# Shaping a minibinder for an Actinomycetes nitroreductase

This site on an Actinomycetes nitroreductase poses a mixed chemical problem: its aromatic side chains lie among loops bearing polar groups and charges. A binder has to cover greasy surface while compensating for the water it strips from polar atoms.

Target sequence: MNDFNATVINEFRSNNGHVETAGFGKNLVLLHTLGAKSAEPRISPLFALPDGDSWLIIGSFAGSPKTPDWVHNLRAHPESVAVEAPSENGIERLDTAVSEVEGDDWEPAWQKFIEASEQFLKYTETAQGRRFPIFRLTPAR

Starting binder, 67 residues: QYRLDLTDKEIEDLIEEVGEDNPGYQDFMSMFEIRNIFKEKEPKKVKEGKRRLIKLVNKALDEKRAQ

The two are predicted to dock like this:
Amino acid sequence: MNDFNATVINEFRSNNGHVETAGFGKNLVLLHTLGAKSAEPRISPLFALPDGDSWLIIGSFAGSPKTPDWVHNLRAHPESVAVEAPSENGIERLDTAVSEVEGDDWEPAWQKFIEASEQFLKYTETAQGRRFPIFRLTPAR
Amino acid sequence: QYRLDLTDKEIEDLIEEVGEDNPGYQDFMSMFEIRNIFKEKEPKKVKEGKRRLIKLVNKALDEKRAQ
């Protein structure tokens, strides 16, 4: 399964983070996690916002009322998270520290996402009140 | 054979018909989200990506219905 996802991943890696099939700018990353229950490696292509030396990612799941699996993976195995991201000289893979954006910090981070794309506001219309979890990924040196 | 000019809602309805128990469900939803976010930047590539997604989702539905 996931021939299309595998195609996106392969193109991302072979084309310095530029994927023709999705029309990407620099806001796509490959998130590496371990399955929450299986502990098997998972790769998730995600929209990400640069934020200083970090990235912000959001569990919008296309406006589903359900939480995406990668959120559960991050929460279960936060020490086993890495990001592949475009850099000046190709793709850089970085182990990351993970922190969930909580409390009063959530709203300013949310505003950054809706400023980046109105699609996130449209997703709230179908999410049935689910607030989208936001995570900050920071290179671990 | 499959209709490839579906609206966003029609695509979402197909993915939900496949069901969350299908191992491709997470990937279908991720591909759908990514296409929707980037649609203004690369509309031609988003259209092709939607066609590919529709074909994959319908293949998963064919397999489900054969069971």

Every structure here was predicted, and every binding outcome was computed from those models rather than measured. Each trial made one edit to the binder and compared it with the incumbent, the best design up to that point.

## Trial 1: E33→K

E33→K made predicted binding much weaker. In the binder's second helix, E33 had hydrogen-bonded to target S60 and the backbone of F61 and A62, while resting against A62 and Y123. The lysine variant could not be placed reliably. Presumably its amine could not replace a carboxylate that accepted hydrogen bonds from this loop.

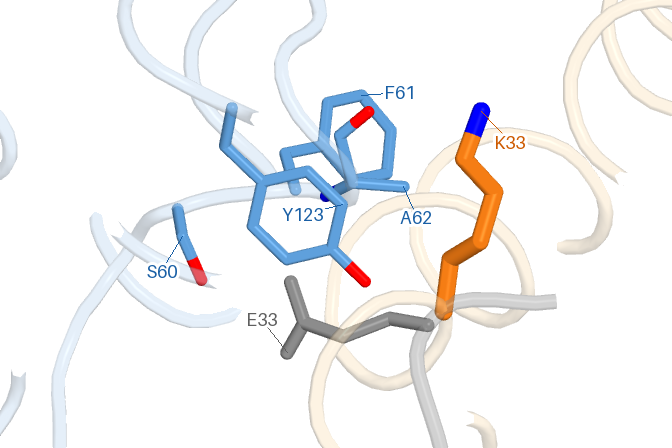
E33→K laid onto the earlier design's pose, with the old side chain gray, the new one orange, and target S60, F61, A62 and Y123 blue. Only one of the repeated predictions is pictured each time, with dashes for its possible hydrogen bonds; the description keeps to bonds found in a majority of the models.

## Trial 2: E33→Y

Modelled binding after E33→Y was much weaker. Again, no trustworthy pose emerged. Tyrosine can hydrogen-bond, but one hydroxyl on a bulky ring was probably a poor substitute for glutamate's two oxygens. The starting design remained the incumbent.

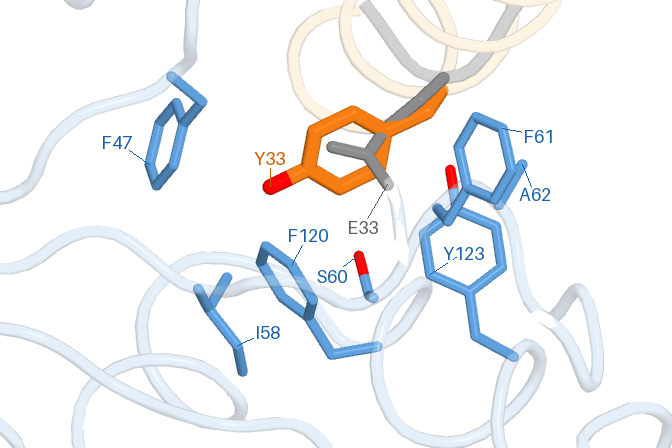
E33→Y with target F47, S60, F61, A62, F120 and Y123.

## Trial 3: G24→D

What G24→D did, basically, was boost predicted binding. The glycine, in helix 2, had only grazed target N2, whereas aspartate hydrogen-bonded to N2 and packed against both N2 and F4. Farther along, binder I37 and K41 gained hydrogen bonds to target S117 and A116, respectively. Added contact or a less flexible helix could explain the gain. D24 was carried forward.

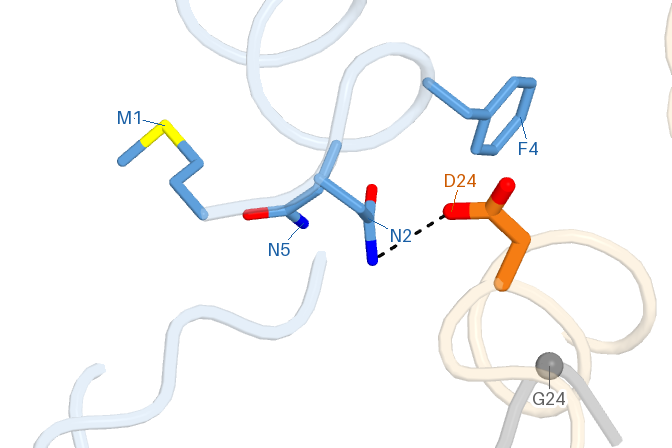
G24→D with target M1, N2, F4 and N5.

## Trial 4: F38→E

With F38→E, computed affinity went down. The helix 2 phenylalanine had lain against target G25, N27 and F47. Glutamate found no lasting partner, and the new hydrogen bonds from binder I37 and K41 disappeared. A charge was probably unwelcome beside this aromatic patch.

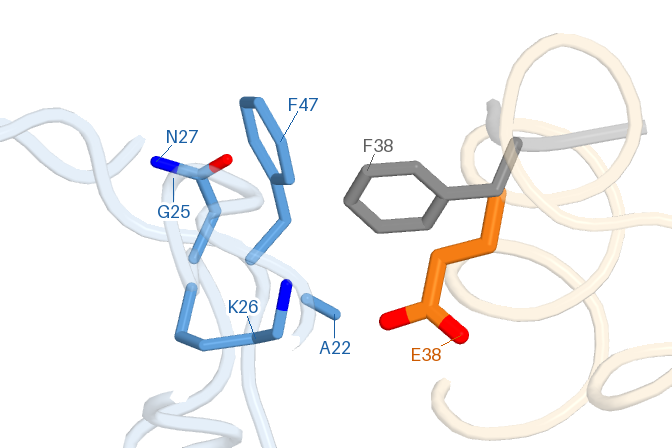
F38→E with target G25, N27 and F47.

## Trial 5: E16→P

Putting E16→P in the binder gave a design predicted to be far poorer than the incumbent. E16, in helix 1, had formed a salt bridge with target K66, while proline made no stable contact. Proline also disrupts helices, so the cost of the lost charge could not be separated from possible backbone strain.

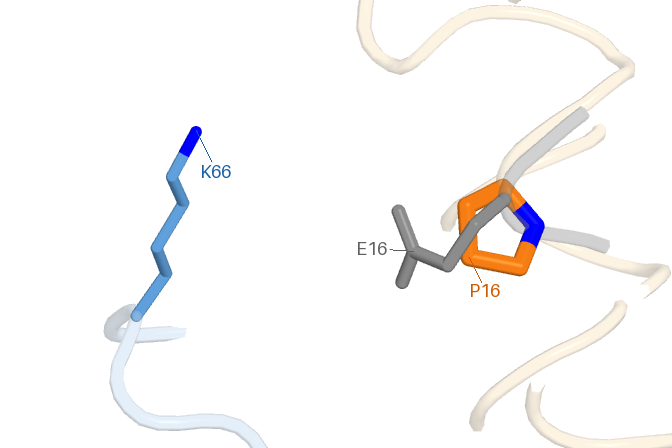
E16→P with target K66.

## Trial 6: N36→W

The binder bearing N36→W was predicted to stick far worse than the incumbent. Tryptophan kept this helix 2 position's contact with target Q119 and added Y123, but binder I37 and K41 lost their hydrogen bonds to target S117 and A116. The large ring may have shifted how the helix sat.

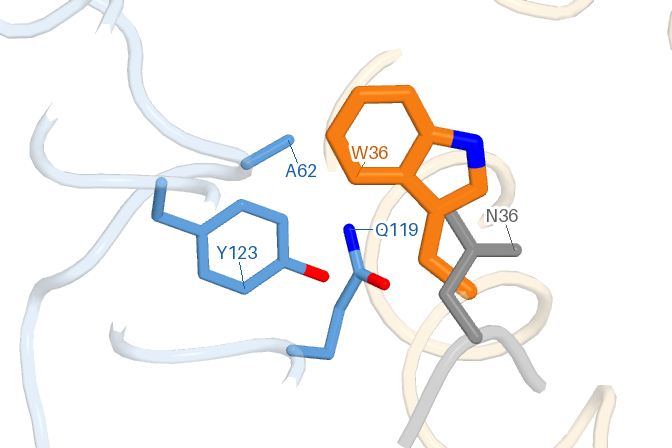
N36→W with target A62, Q119 and Y123.

## Trial 7: I34→W

I34→W made modelled binding weaker. From helix 2, isoleucine had nestled against target A22, L28 and L46; tryptophan met F24 and F47 instead. Both side chains are hydrophobic, which suggested that this spot favored the smaller, branched shape.

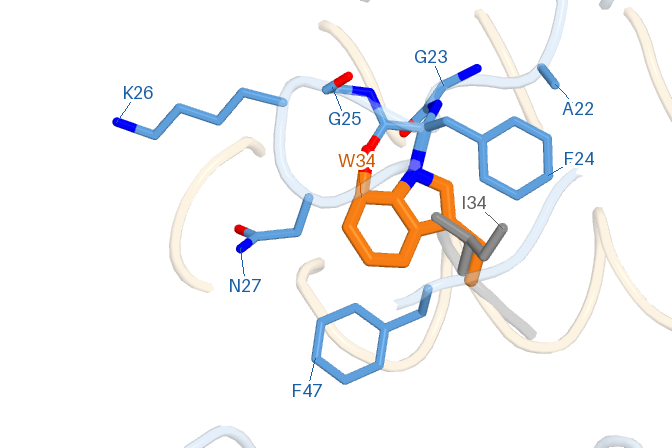
I34→W with target A22, F24 and F47.

## Trial 8: E12→F

Predicted binding after E12→F was stronger. The helix 1 glutamate had hardly reached target A62, whereas phenylalanine settled against S64 in the same loop. Covering more of that loop may have helped. Elsewhere, binder E40 no longer sat close to the like-charged target E118, though binder K41 lost its hydrogen bond. F12 joined D24 in the incumbent.

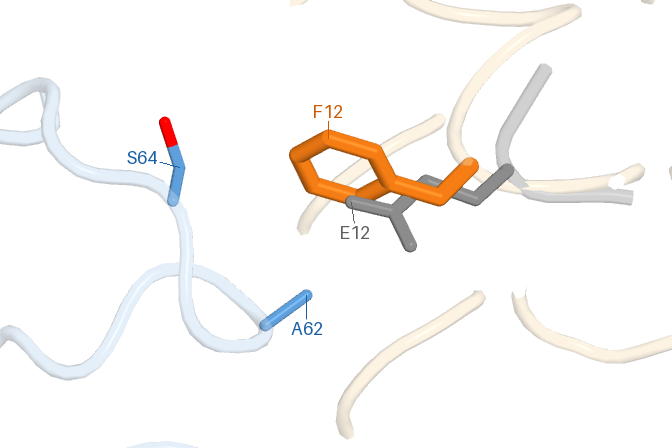
E12→F with target A62 and S64.

## Trial 9: E33→M

What E33→M did was sharply reduce expected binding. Methionine preserved the packing against target F61, A62 and Y123, along with the binder backbone's hydrogen bond to Y123. It lost the hydrogen bonds to target S60 and the F61 and A62 backbone, pointing to those as glutamate's main contribution.

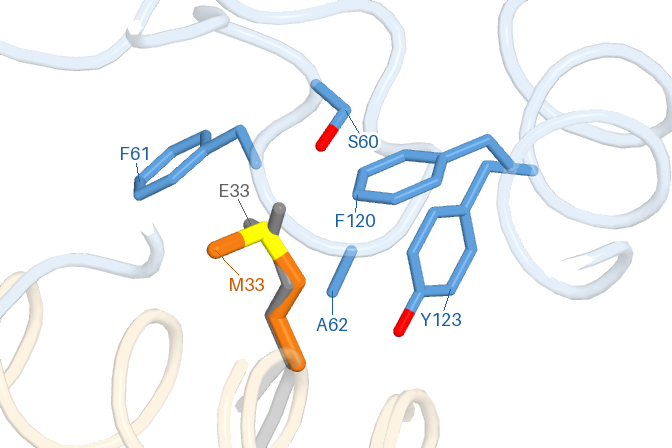
E33→M with target S60, F61, A62 and Y123.

## Trial 10: D24→L

With D24→L, computed affinity stayed about flat. Leucine traded the hydrogen bond to target N2 for simple packing on the same residue. That suggested the earlier gain came from replacing glycine with a side chain, more than from aspartate's particular chemistry. The incumbent kept D24.

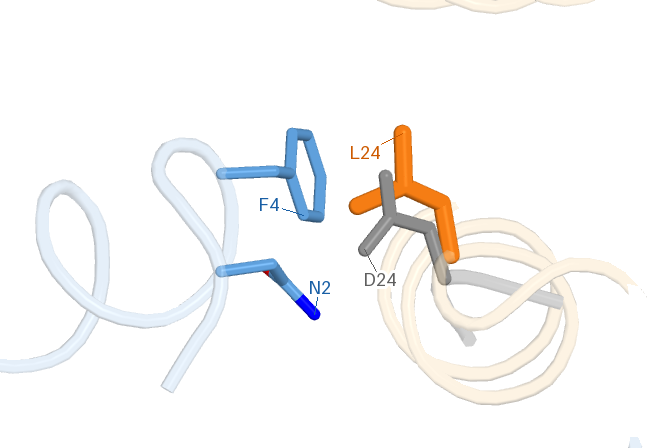
D24→L with target N2 and F4.

## Trial 11: M29→F

M29→F gave a binder predicted to be on par with the incumbent. Both side chains leaned on target F61 from helix 2. Nearby, binder Y25 gained a hydrogen bond to target K66, while binder E33 lost its packing on F61. Either hydrophobic residue seemed adequate, and M29 stayed.

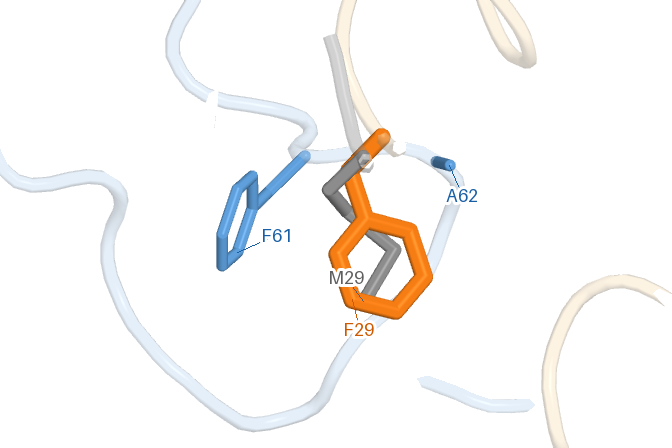
M29→F with target F61 and A62.

## Trial 12: F38→M

The binder bearing F38→M was expected to stick about as well as the incumbent. Here phenylalanine had touched target F24 and F47, while methionine held no persistent contact. Since those contacts proved dispensable, glutamate's earlier penalty more likely reflected its charge than the missing ring. F38 was retained.

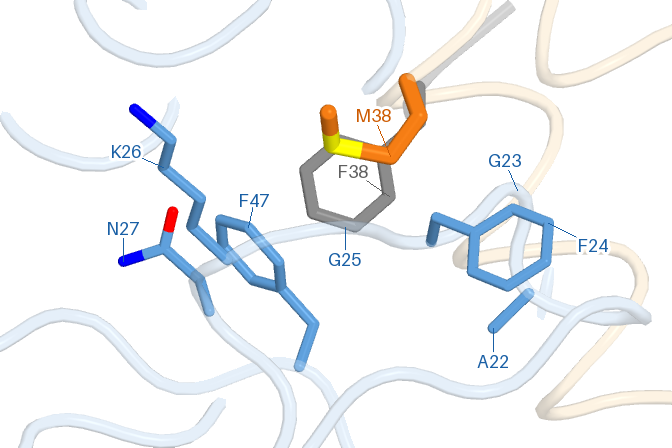
F38→M with target F24, N27 and F47.

## Trial 13: E33→V

E33→V made computed binding much weaker. Valine still touched target A62 and Y123, but none of the position's hydrogen bonds survived. Extra packing by binder F12 and I37 did not compensate, consistent with the target loop needing a polar partner.

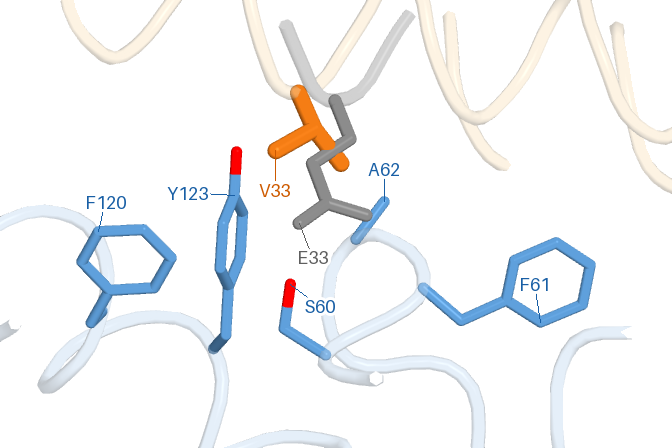
E33→V with target S60, F61, A62 and Y123.

## Trial 14: M29→Q

Binding after M29→Q was predicted to be much weaker. Glutamine touched target F61 just as methionine had, so that contact did not explain the drop. Given that phenylalanine was tolerated, one plausible cause was the cost of burying a polar amide against an aromatic ring.

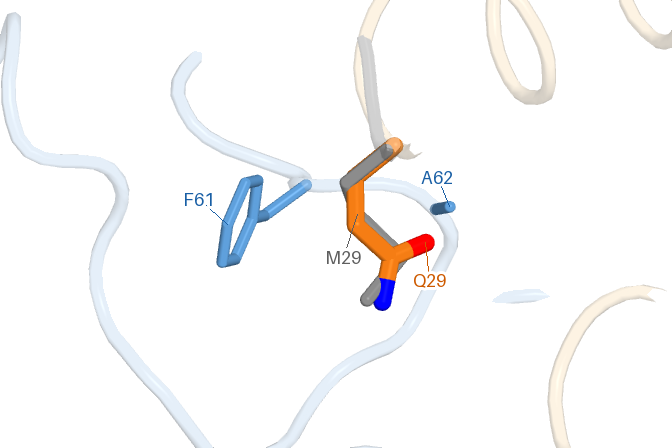
M29→Q with target F61 and A62.

## Trial 15: E33→Y

What E33→Y did, now alongside F12 and D24, was greatly reduce modelled binding. This time tyrosine could be placed, packing against target F47, A62, F120 and Y123 and hydrogen-bonding to the F47 backbone. These contacts apparently could not replace glutamate's bonds to target S60, F61 and A62.

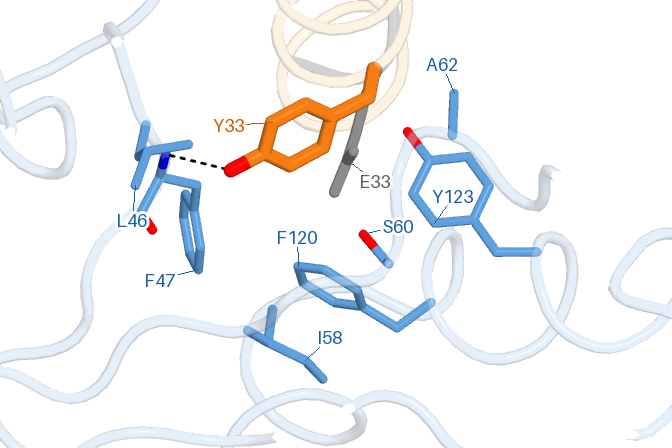
E33→Y with target F47, S60, A62, F120 and Y123.

## Trial 16: Y25→K

With Y25→K, predicted affinity fell. The helix 2 tyrosine had rested on target F61; lysine gave that up and sat near the positively charged target K66. Binder Q26 also lost a hydrogen bond to target D69. Lost packing and charge repulsion may both have contributed.

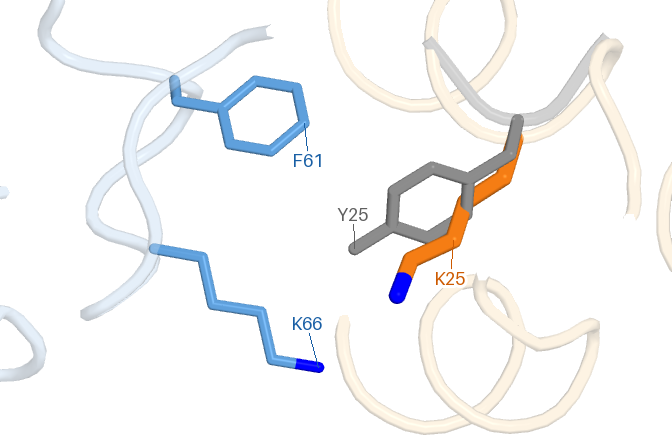
Y25→K with target F61 and K66.

## Trial 17: E42→A

E42→A left the binder roughly level with the incumbent in predicted binding. This loop glutamate had only brushed target G23, and alanine made no consistent contact, so there was probably little to lose. The edit was not kept.

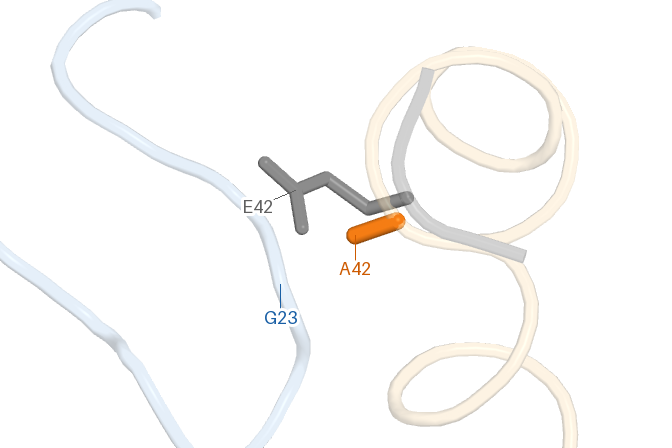
E42→A with target G23.

## Trial 18: R35→L

The binder bearing R35→L was predicted to stick better than the incumbent. In helix 2, arginine had hydrogen-bonded to the target T21 backbone and touched A22. Leucine instead packed against target F4 and F24, plausibly a better chemical match for those rings. Binder F28, M31 and E33 gained contacts, while D24 and S30 lost hydrogen bonds and F28 left target F4. L35 was carried forward.

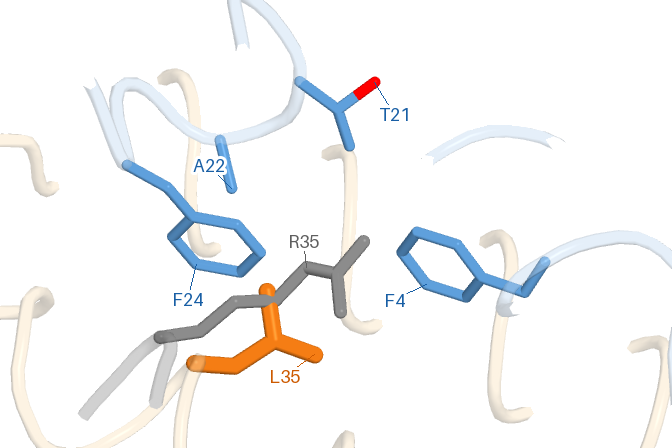
R35→L with target F4, T21, A22 and F24.

## What this target wants from a binder

The best design combined E12→F, G24→D and R35→L, and its predicted binding was far stronger than the start's.

Final sequence: QYRLDLTDKEIFDLIEEVGEDNPDYQDFMSMFEILNIFKEKEPKKVKEGKRRLIKLVNKALDEKRAQ

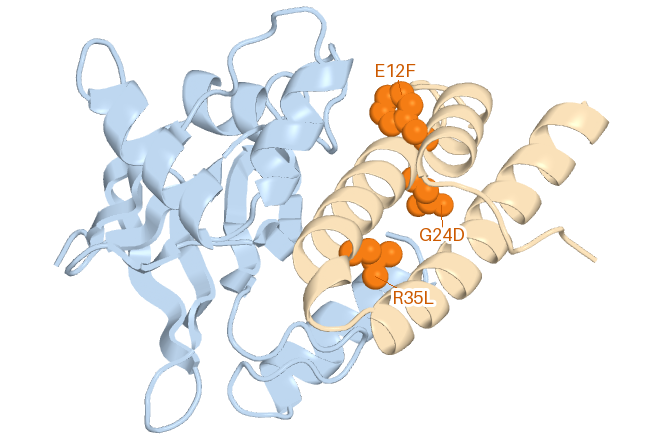
The final complex, with the target pale blue, the binder pale orange, and the side chains changed from the start as orange spheres.

The predictions most consistently favored glutamate at binder position 33, hydrogen-bonded to target S60 and the backbone of F61 and A62. Lysine, tyrosine, methionine and valine all fared far worse.

Around that polar anchor, they favored a largely hydrophobic face on helix 2: tyrosine at 25 and methionine or phenylalanine at 29 against target F61, isoleucine at 34 by target L28 and L46, leucine at 35 against target F4 and F24, and phenylalanine or methionine at 38. Toward the edges, they favored phenylalanine at 12 near target S64, and aspartate or leucine over glycine at 24.

The models argued against tryptophan at binder positions 34 and 36, glutamine at 29, glutamate at 38, lysine at 25 near target K66, and proline in place of the salt-bridging E16.